# Substitutions in a minibinder against a histidine phosphatase family protein

The target was a histidine phosphatase family protein.

Target sequence: MTALTLLIIRHAEKPDGDATGPGLTHKGKTDSKSLVISGWERAGAWTALFGSGMGGSDYPTPQAVYAADPDSTKDGSDPSRRPYETVLELAARIGLSRPDTSFAKGQEAPLVDALLRLSGTVLVAWEHKAIISDILPRLPVSNAGQLPTHWSGKRFDVVLRFDRAAGATDFEFAELYPCLMPGDSNKPLKSDPSDE

Starting binder sequence: MKKLTKKDIKEFKEYKEKDLKNLILKDYSKEEIIDFANKIANYFGLGDREDIEDELEDKIDKISKEELREILSEILDKMLKQVLKYQ

Folding the sequences together gives this model.
């Protein structure tokens, strides 16, 4: 097995009543399955954190960026532009024309199979419940007892980091709290109520 | 995205009041009932399954299929209201 760092984030903020305003595409068109303005601000914060070369040892620049396919027609994929929009500018900043959207929600098994063959640093933007239920259980993790078992619908501010050394099979997991925006939390996902 | 017309709003109400409300619940799992609501939301561009599931929270195991259907109807109305406000 090659050395591999996986960085997994939820897509940025989505519509949630009057306080968020509407979802908007990158061209400013209203779309209920796009990011709200604060979500686009977070997409910019991710671009600065991961794309500037200044993220330090915790937030290395990725060589590949994956996002759930925004255009899938497969049953159960439930496509949304939000993961793609979250990392669109980051991908451009680091010299990728766009995120890799080869896999849709519901295809987490082949996604993980593909990720495990990579080397270097890879970022994945996905829907939070599918991260918990379908991605994390498929990763071989030495400290699996530290993995979150739920992800509150109110949290958009967490980085899940997985490091596999060259020749190792298992990842070491760390949960990171970059606290980039007002209202961000440095609390673990497991500290949040599971009924939100 | 095309703005919802008065005809679209009438059609939405018909799907909700005639199709969702009239499901023979013994024939469907809770997940299939949620999927039915998601198909309505998706058809009218109101949101996706994540939006519905976030509104449901962890209530699914605690409620009957009849209660789930009523809550889903309320969620769909809320989603419609938000889209109409900003279009």

All structures and binding effects described here were predicted computationally, and none was measured in a laboratory.

## Round 1: Glu53 to Asp, Asp58 to Gly

Changing binder glutamate 53 to aspartate in helix 3 and loop aspartate 58 to glycine had a positive predicted effect. Glu53 had lain near the like-charged target Glu127, whereas the shorter Asp53 formed a salt bridge with target Lys129. Gly58 removed a carboxylate that had rested against target Asp195. Either substitution may have eased repulsion. Although binder Tyr86 lost a hydrogen bond to the backbone of target Asp18, this design became the reference.

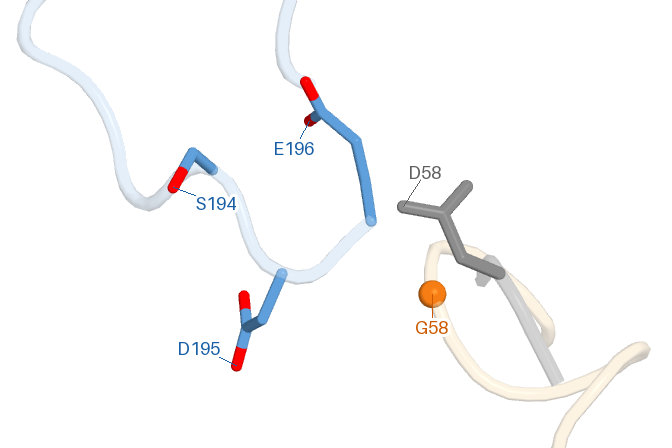
Aspartate 58 to glycine near target Asp195 and Glu196, with the old side chain gray, the new residue orange and target residues blue. Dashes in these pictures mark polar contacts in a single prediction; the description keeps to bonds found in a majority of the models.

## Round 2: Asp48 to Arg, Tyr86 to Leu

With loop aspartate 48 changed to arginine and tyrosine 86 to leucine in helix 4, the binder was predicted to bind far more weakly. In the reference, Asp48 paired with target Arg82, and Tyr86 lay against target Gly21 and Pro22. The variant could not be placed reliably and was discarded. Repulsion between the arginines or loss of the aromatic ring could have been responsible.

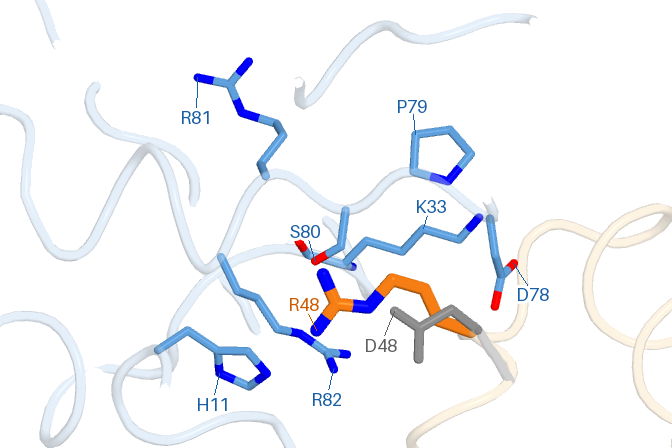
Aspartate 48 to arginine, overlaid on the reference pose near target Lys33, Asp78 and Arg82.

## Round 3: Leu46 to Gln, Arg49 to Tyr

The predicted effect of loop leucine 46 to glutamine with arginine 49 to tyrosine in helix 3 was strongly negative, and the reference stood. Leu46 had only grazed target Ser32, while Arg49 had hydrogen-bonded to target Asp78 through its backbone. These contacts did not explain why new side chains left the binding mode uncertain.

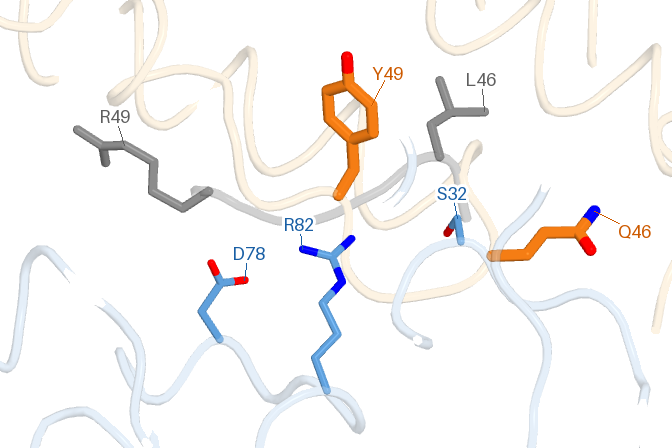
Leucine 46 to glutamine and arginine 49 to tyrosine, overlaid on the reference pose near target Ser32 and Asp78.

## Round 4: Arg49 to Met, Asp51 to Ala

Two helix 3 substitutions, arginine 49 to methionine and aspartate 51 to alanine, gave much weaker predicted binding and were dropped. Asp51 had formed salt bridges with target Lys14 and Arg82, which alanine cannot make. That loss may explain why no dependable complex emerged, although Met49 could have contributed.

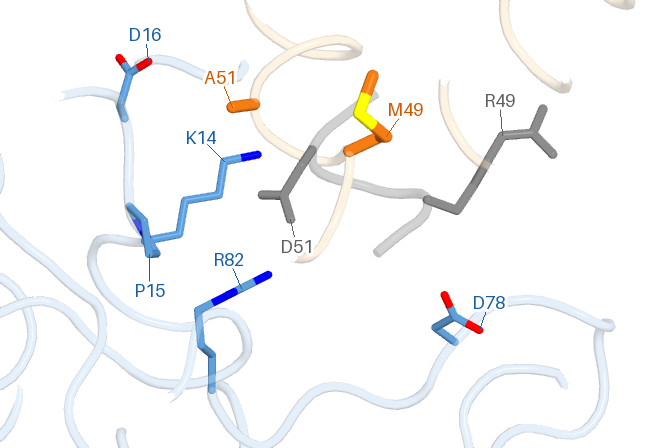
Aspartate 51 to alanine and arginine 49 to methionine, with target Lys14, Asp78 and Arg82.

## Round 5: Glu50 to Lys, Asp51 to Glu

A variant changing glutamate 50 to lysine and aspartate 51 to glutamate, both in helix 3, was predicted to bind far more weakly and was set aside. Glu50 had made salt bridges with target Arg10 and Arg82 and hydrogen bonds with target His11 and His128. The new contacts were unresolved, but lysine probably suited this basic pocket poorly, and the longer Glu51 may have disturbed pairing with target Lys14 and Arg82.

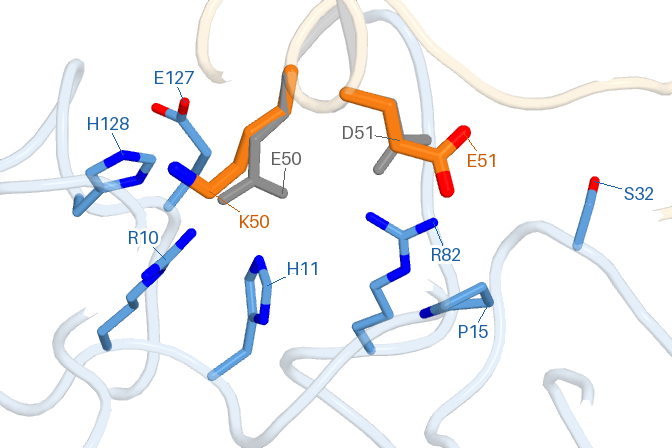
Glutamate 50 to lysine and aspartate 51 to glutamate, overlaid on the reference pose near target Arg10, His11, Arg82 and His128.

## Round 6: Leu25 to Val, Asn38 to Ala

After leucine 25 was changed to valine in helix 1 and asparagine 38 to alanine in helix 2, the binder was predicted to bind more tightly. Position 25 had no persistent target contact before or after, and Ala38 gave up a marginal one with target Asp78. The contacts did not account for the gain, though alanine's preference for helices might have helped. Both substitutions entered the reference.

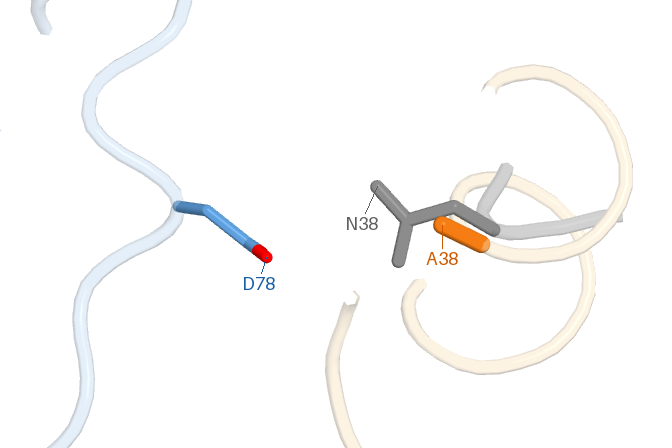
Asparagine 38 to alanine, with target Asp78.

## Round 7: Gly58 to Met, Lys85 to Arg

Loop glycine 58 to methionine, together with lysine 85 to arginine in helix 4, had a negative predicted effect. In the current reference, the Gly58 backbone hydrogen-bonded to target Asp195, whereas Met58 made no lasting contact. Arg85 preserved the salt bridge with target Asp18, and binder Tyr86 regained its bond to that residue's backbone, but binder Asp48 lost its salt bridge with target Arg82. The losses apparently outweighed the gains, and neither substitution was kept.

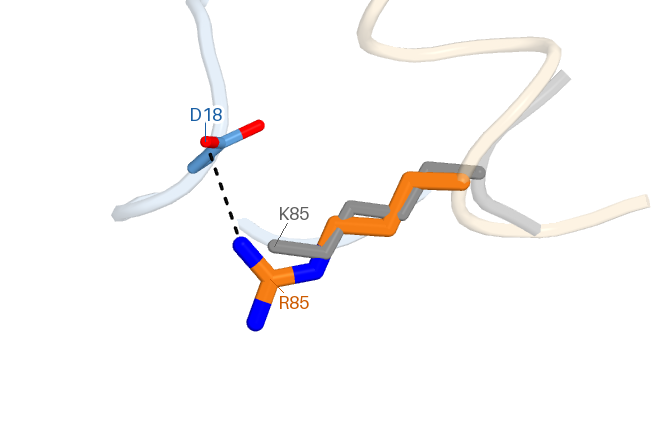
Lysine 85 to arginine, with target Asp18.

## Round 8: Asp48 to Ala, Glu57 to Met

Tighter binding was predicted for two loop substitutions, aspartate 48 to alanine and glutamate 57 to methionine, and both were carried forward. Asp48 had paired with target Arg82 but also sat near the acidic target Asp78, while Ala48 only brushed target Lys33 and Asp78. Met57 gave up hydrogen bonds to target Ser152 and Gly153.

Elsewhere, binder Lys39 gained a salt bridge with target Asp75, and binder Asn42 added packing and a backbone hydrogen bond with target Lys33. Binder Glu50 lost contact with target His128, and binder Asp54 its bridge to target Arg10. Reduced repulsion may have let helix 2 settle against the target, but neither substitution was tested alone.

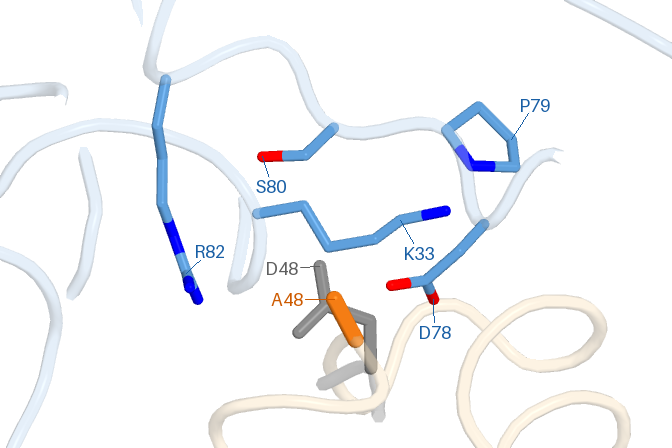
Aspartate 48 to alanine, with target Lys33, Asp78 and Arg82.

## Round 9: Asn42 to Asp, Ala48 to Asp

Changing asparagine 42 to aspartate in helix 2 and returning alanine 48 to aspartate had a strongly negative predicted effect, leaving the reference unchanged. Asn42 had hydrogen-bonded to target Lys33, Asp78 and the Pro79 backbone. Asp42 retained only Lys33, through packing and a salt bridge. Asp48 recovered its bridge to target Arg82, but the binder's bridges to target Asp75 and Lys129 disappeared. Adding two carboxylates near target Asp78 while removing an amide hydrogen-bond donor was probably unfavorable.

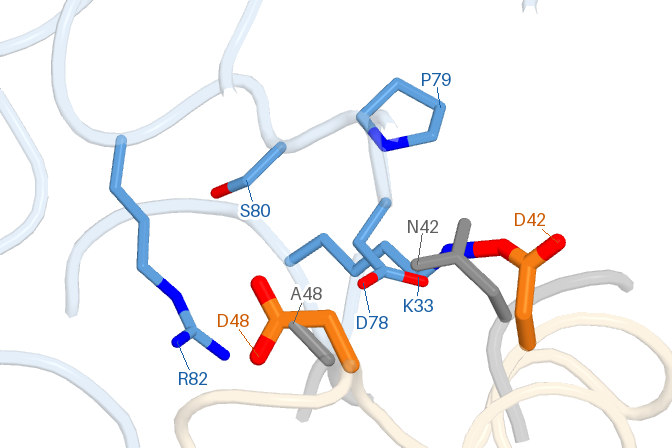
Asparagine 42 to aspartate and alanine 48 to aspartate, with target Lys33, Asp78, Pro79 and Arg82.

## Round 10: Val25 to Leu, Asn42 to Glu

Reverting valine 25 to leucine while changing asparagine 42 to glutamate also gave far weaker predicted binding, and the pair was rejected. Position 25 still made no steady target contact. Glu42 exchanged the asparagine's hydrogen-bond network for a glancing contact with target Lys33. Binder Asp54 gained bonds to target Arg10 and His128, but the bridges to target Asp75 and Lys129 were again lost. Together with round 9, this suggested that a neutral amide suited position 42 better than an acid.

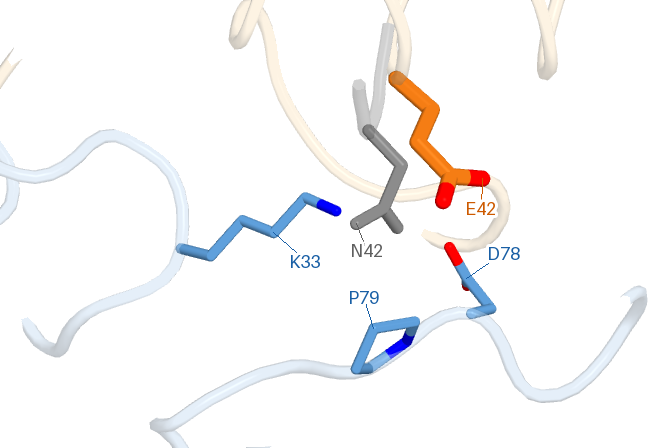
Asparagine 42 to glutamate, with target Lys33, Asp78 and Pro79.

## Round 11: Gly47 to Asp, Gln82 to Tyr

For loop glycine 47 to aspartate with glutamine 82 to tyrosine in helix 4, the predicted effect was strongly negative. The Gly47 backbone had hydrogen-bonded to target Ser32, and binder Gln82 to target Asp18. The variant had no well-defined placement and was not retained. A side chain at position 47 may have distorted the loop, or tyrosine may have been too bulky.

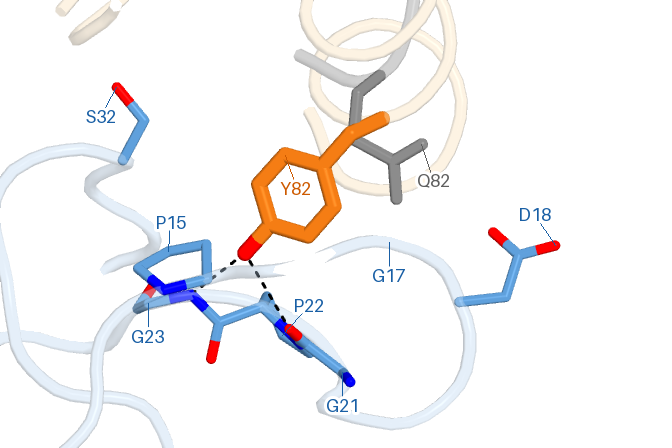
Glutamine 82 to tyrosine, with target Gly17, Asp18 and Pro22.

## Round 12: Asp51 to Trp, Tyr86 to Phe

The binder was predicted to bind much more weakly on changing aspartate 51 to tryptophan and tyrosine 86 to phenylalanine, so the reference was kept. No trustworthy arrangement was obtained. Phenylalanine preserved the ring that had rested on target Pro22, so the likelier cause was a bulky, neutral indole replacing the carboxylate between target Lys14 and Arg82.

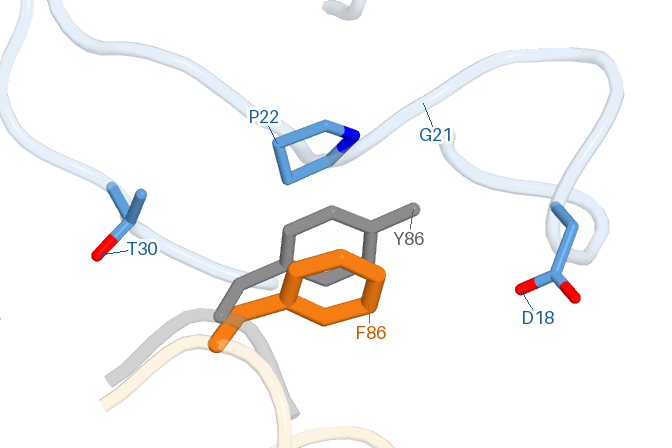
Tyrosine 86 to phenylalanine, overlaid on the reference pose near target Asp18, Gly21 and Pro22.

## Round 13: Leu46 to Phe, Asp51 to Asn

Leucine 46 to phenylalanine and aspartate 51 to asparagine had a large negative predicted effect and were not adopted. The complex could not be modelled with confidence. Asparagine resembles aspartate in size, hinting that target Lys14 and Arg82 required the charge itself. Phenylalanine might also have disturbed the loop, where the Leu46 backbone had bonded to target Ser32.

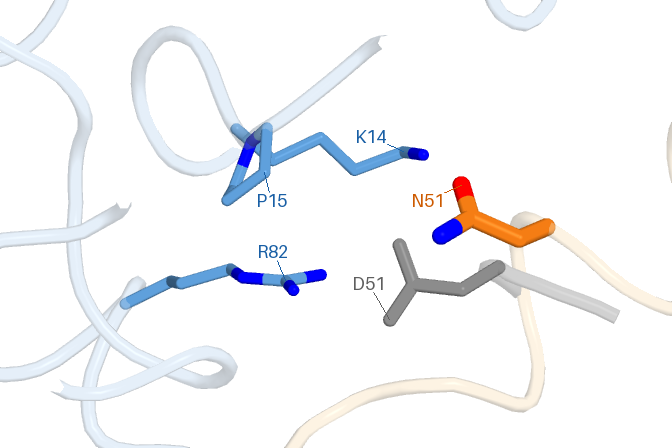
Aspartate 51 to asparagine, overlaid on the reference pose near target Lys14 and Arg82.

## Round 14: Arg49 to Ser, Lys85 to Gln

Far weaker binding was predicted for arginine 49 to serine with lysine 85 to glutamine, and neither was kept. The binder's position was uncertain, but neutral glutamine could not reproduce the salt bridge from Lys85 to target Asp18. Serine may also have destabilized the start of helix 3, whose backbone had bonded to target Asp78.

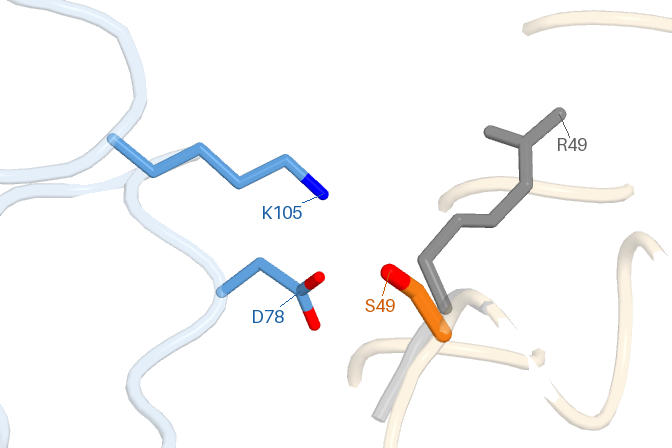
Arginine 49 to serine, overlaid on the reference pose near target Asp78 and Lys105.

## Round 15: Gly47 to Glu, Asp51 to Ile

Combining glycine 47 to glutamate with aspartate 51 to isoleucine was strongly negative for predicted binding, and the reference remained. No reliable binding mode was found. Isoleucine offered no charge to target Lys14 and Arg82, and glutamate may have crowded the loop beside target Ser32.

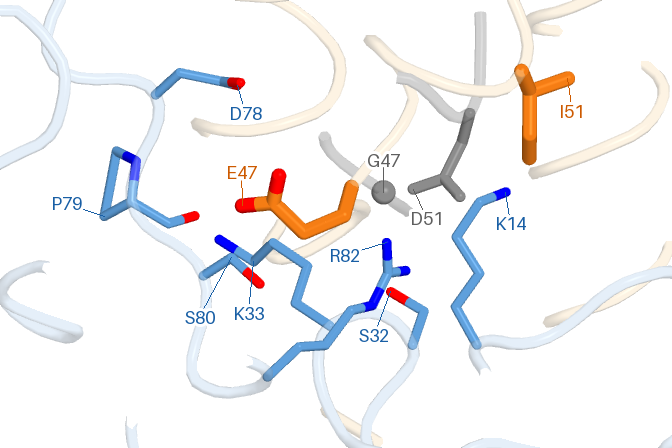
Glycine 47 to glutamate and aspartate 51 to isoleucine, overlaid on the reference pose near target Lys14, Ser32 and Arg82.

## Round 16: Gly47 to Leu, Lys59 to Asn

The loop substitutions glycine 47 to leucine and lysine 59 to asparagine were predicted to weaken binding greatly and were discarded. Lys59 had rested against target Glu196, and the variant's contacts could not be assigned. Both acidic and hydrophobic replacements of Gly47 had now accompanied large losses, suggesting that glycine's small size or backbone freedom mattered.

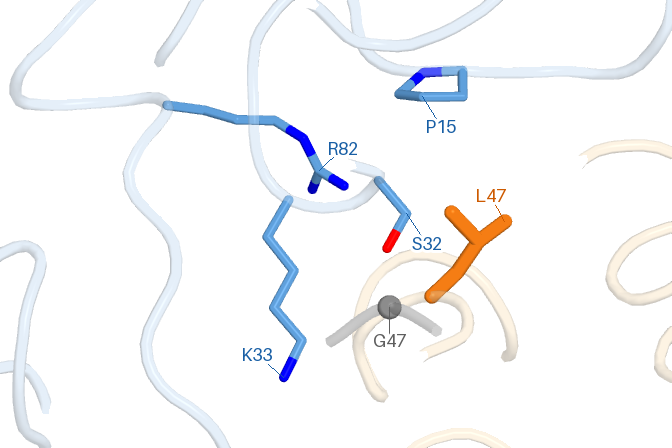
Glycine 47 to leucine, with target Ser32, Lys33 and Arg82.

## The resulting design and the target's preferences

The best design came from round 8 and was predicted to bind far more tightly than the starting binder, with a confidently modelled interface. It carried leucine 25 to valine, asparagine 38 to alanine, aspartate 48 to alanine, glutamate 53 to aspartate, glutamate 57 to methionine and aspartate 58 to glycine.

Final binder sequence: MKKLTKKDIKEFKEYKEKDLKNLIVKDYSKEEIIDFAAKIANYFGLGAREDIDDELMGKIDKISKEELREILSEILDKMLKQVLKYQ

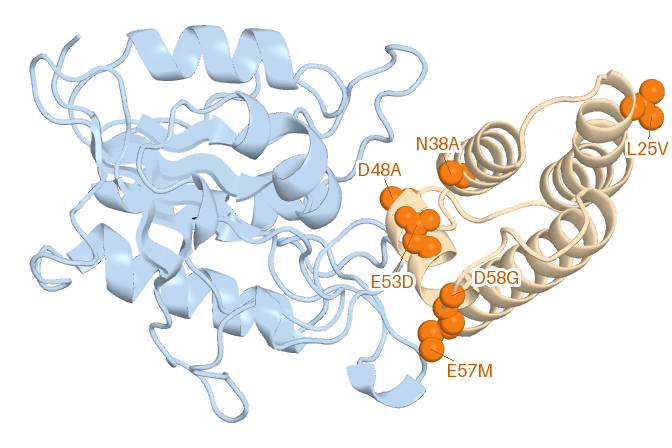
The final complex, with the target pale blue, the binder pale orange and substituted side chains as orange spheres.

Because substitutions came in pairs, preferences at single positions remained inferences. The predictions favored an acidic face on binder helix 3, with Glu50 at target His11 and Arg82, Asp51 between target Lys14 and Arg82, Asp53 at target Lys129 and Asp54 at target Lys14. Beside it, they favored the backbone of binder Gly45, Leu46 and Gly47 against target Ser32, a small neutral residue at 48, and retention of Arg49. Helix 2 supplied an amide, Asn42, for target Lys33, Asp78 and Pro79, and a cation, Lys39, for target Asp75. On helix 4, polar Gln82 and basic Lys85 met target Asp18, while aromatic Tyr86 covered target Pro22.

The predictions disfavored variants that replaced binder Gly47, Arg49 or Asp51, put a positive charge at 48 or 50, or placed an acid at 42. Carboxylates appeared most useful facing the target's basic residues, and less suitable beside its Asp78 and Asp195.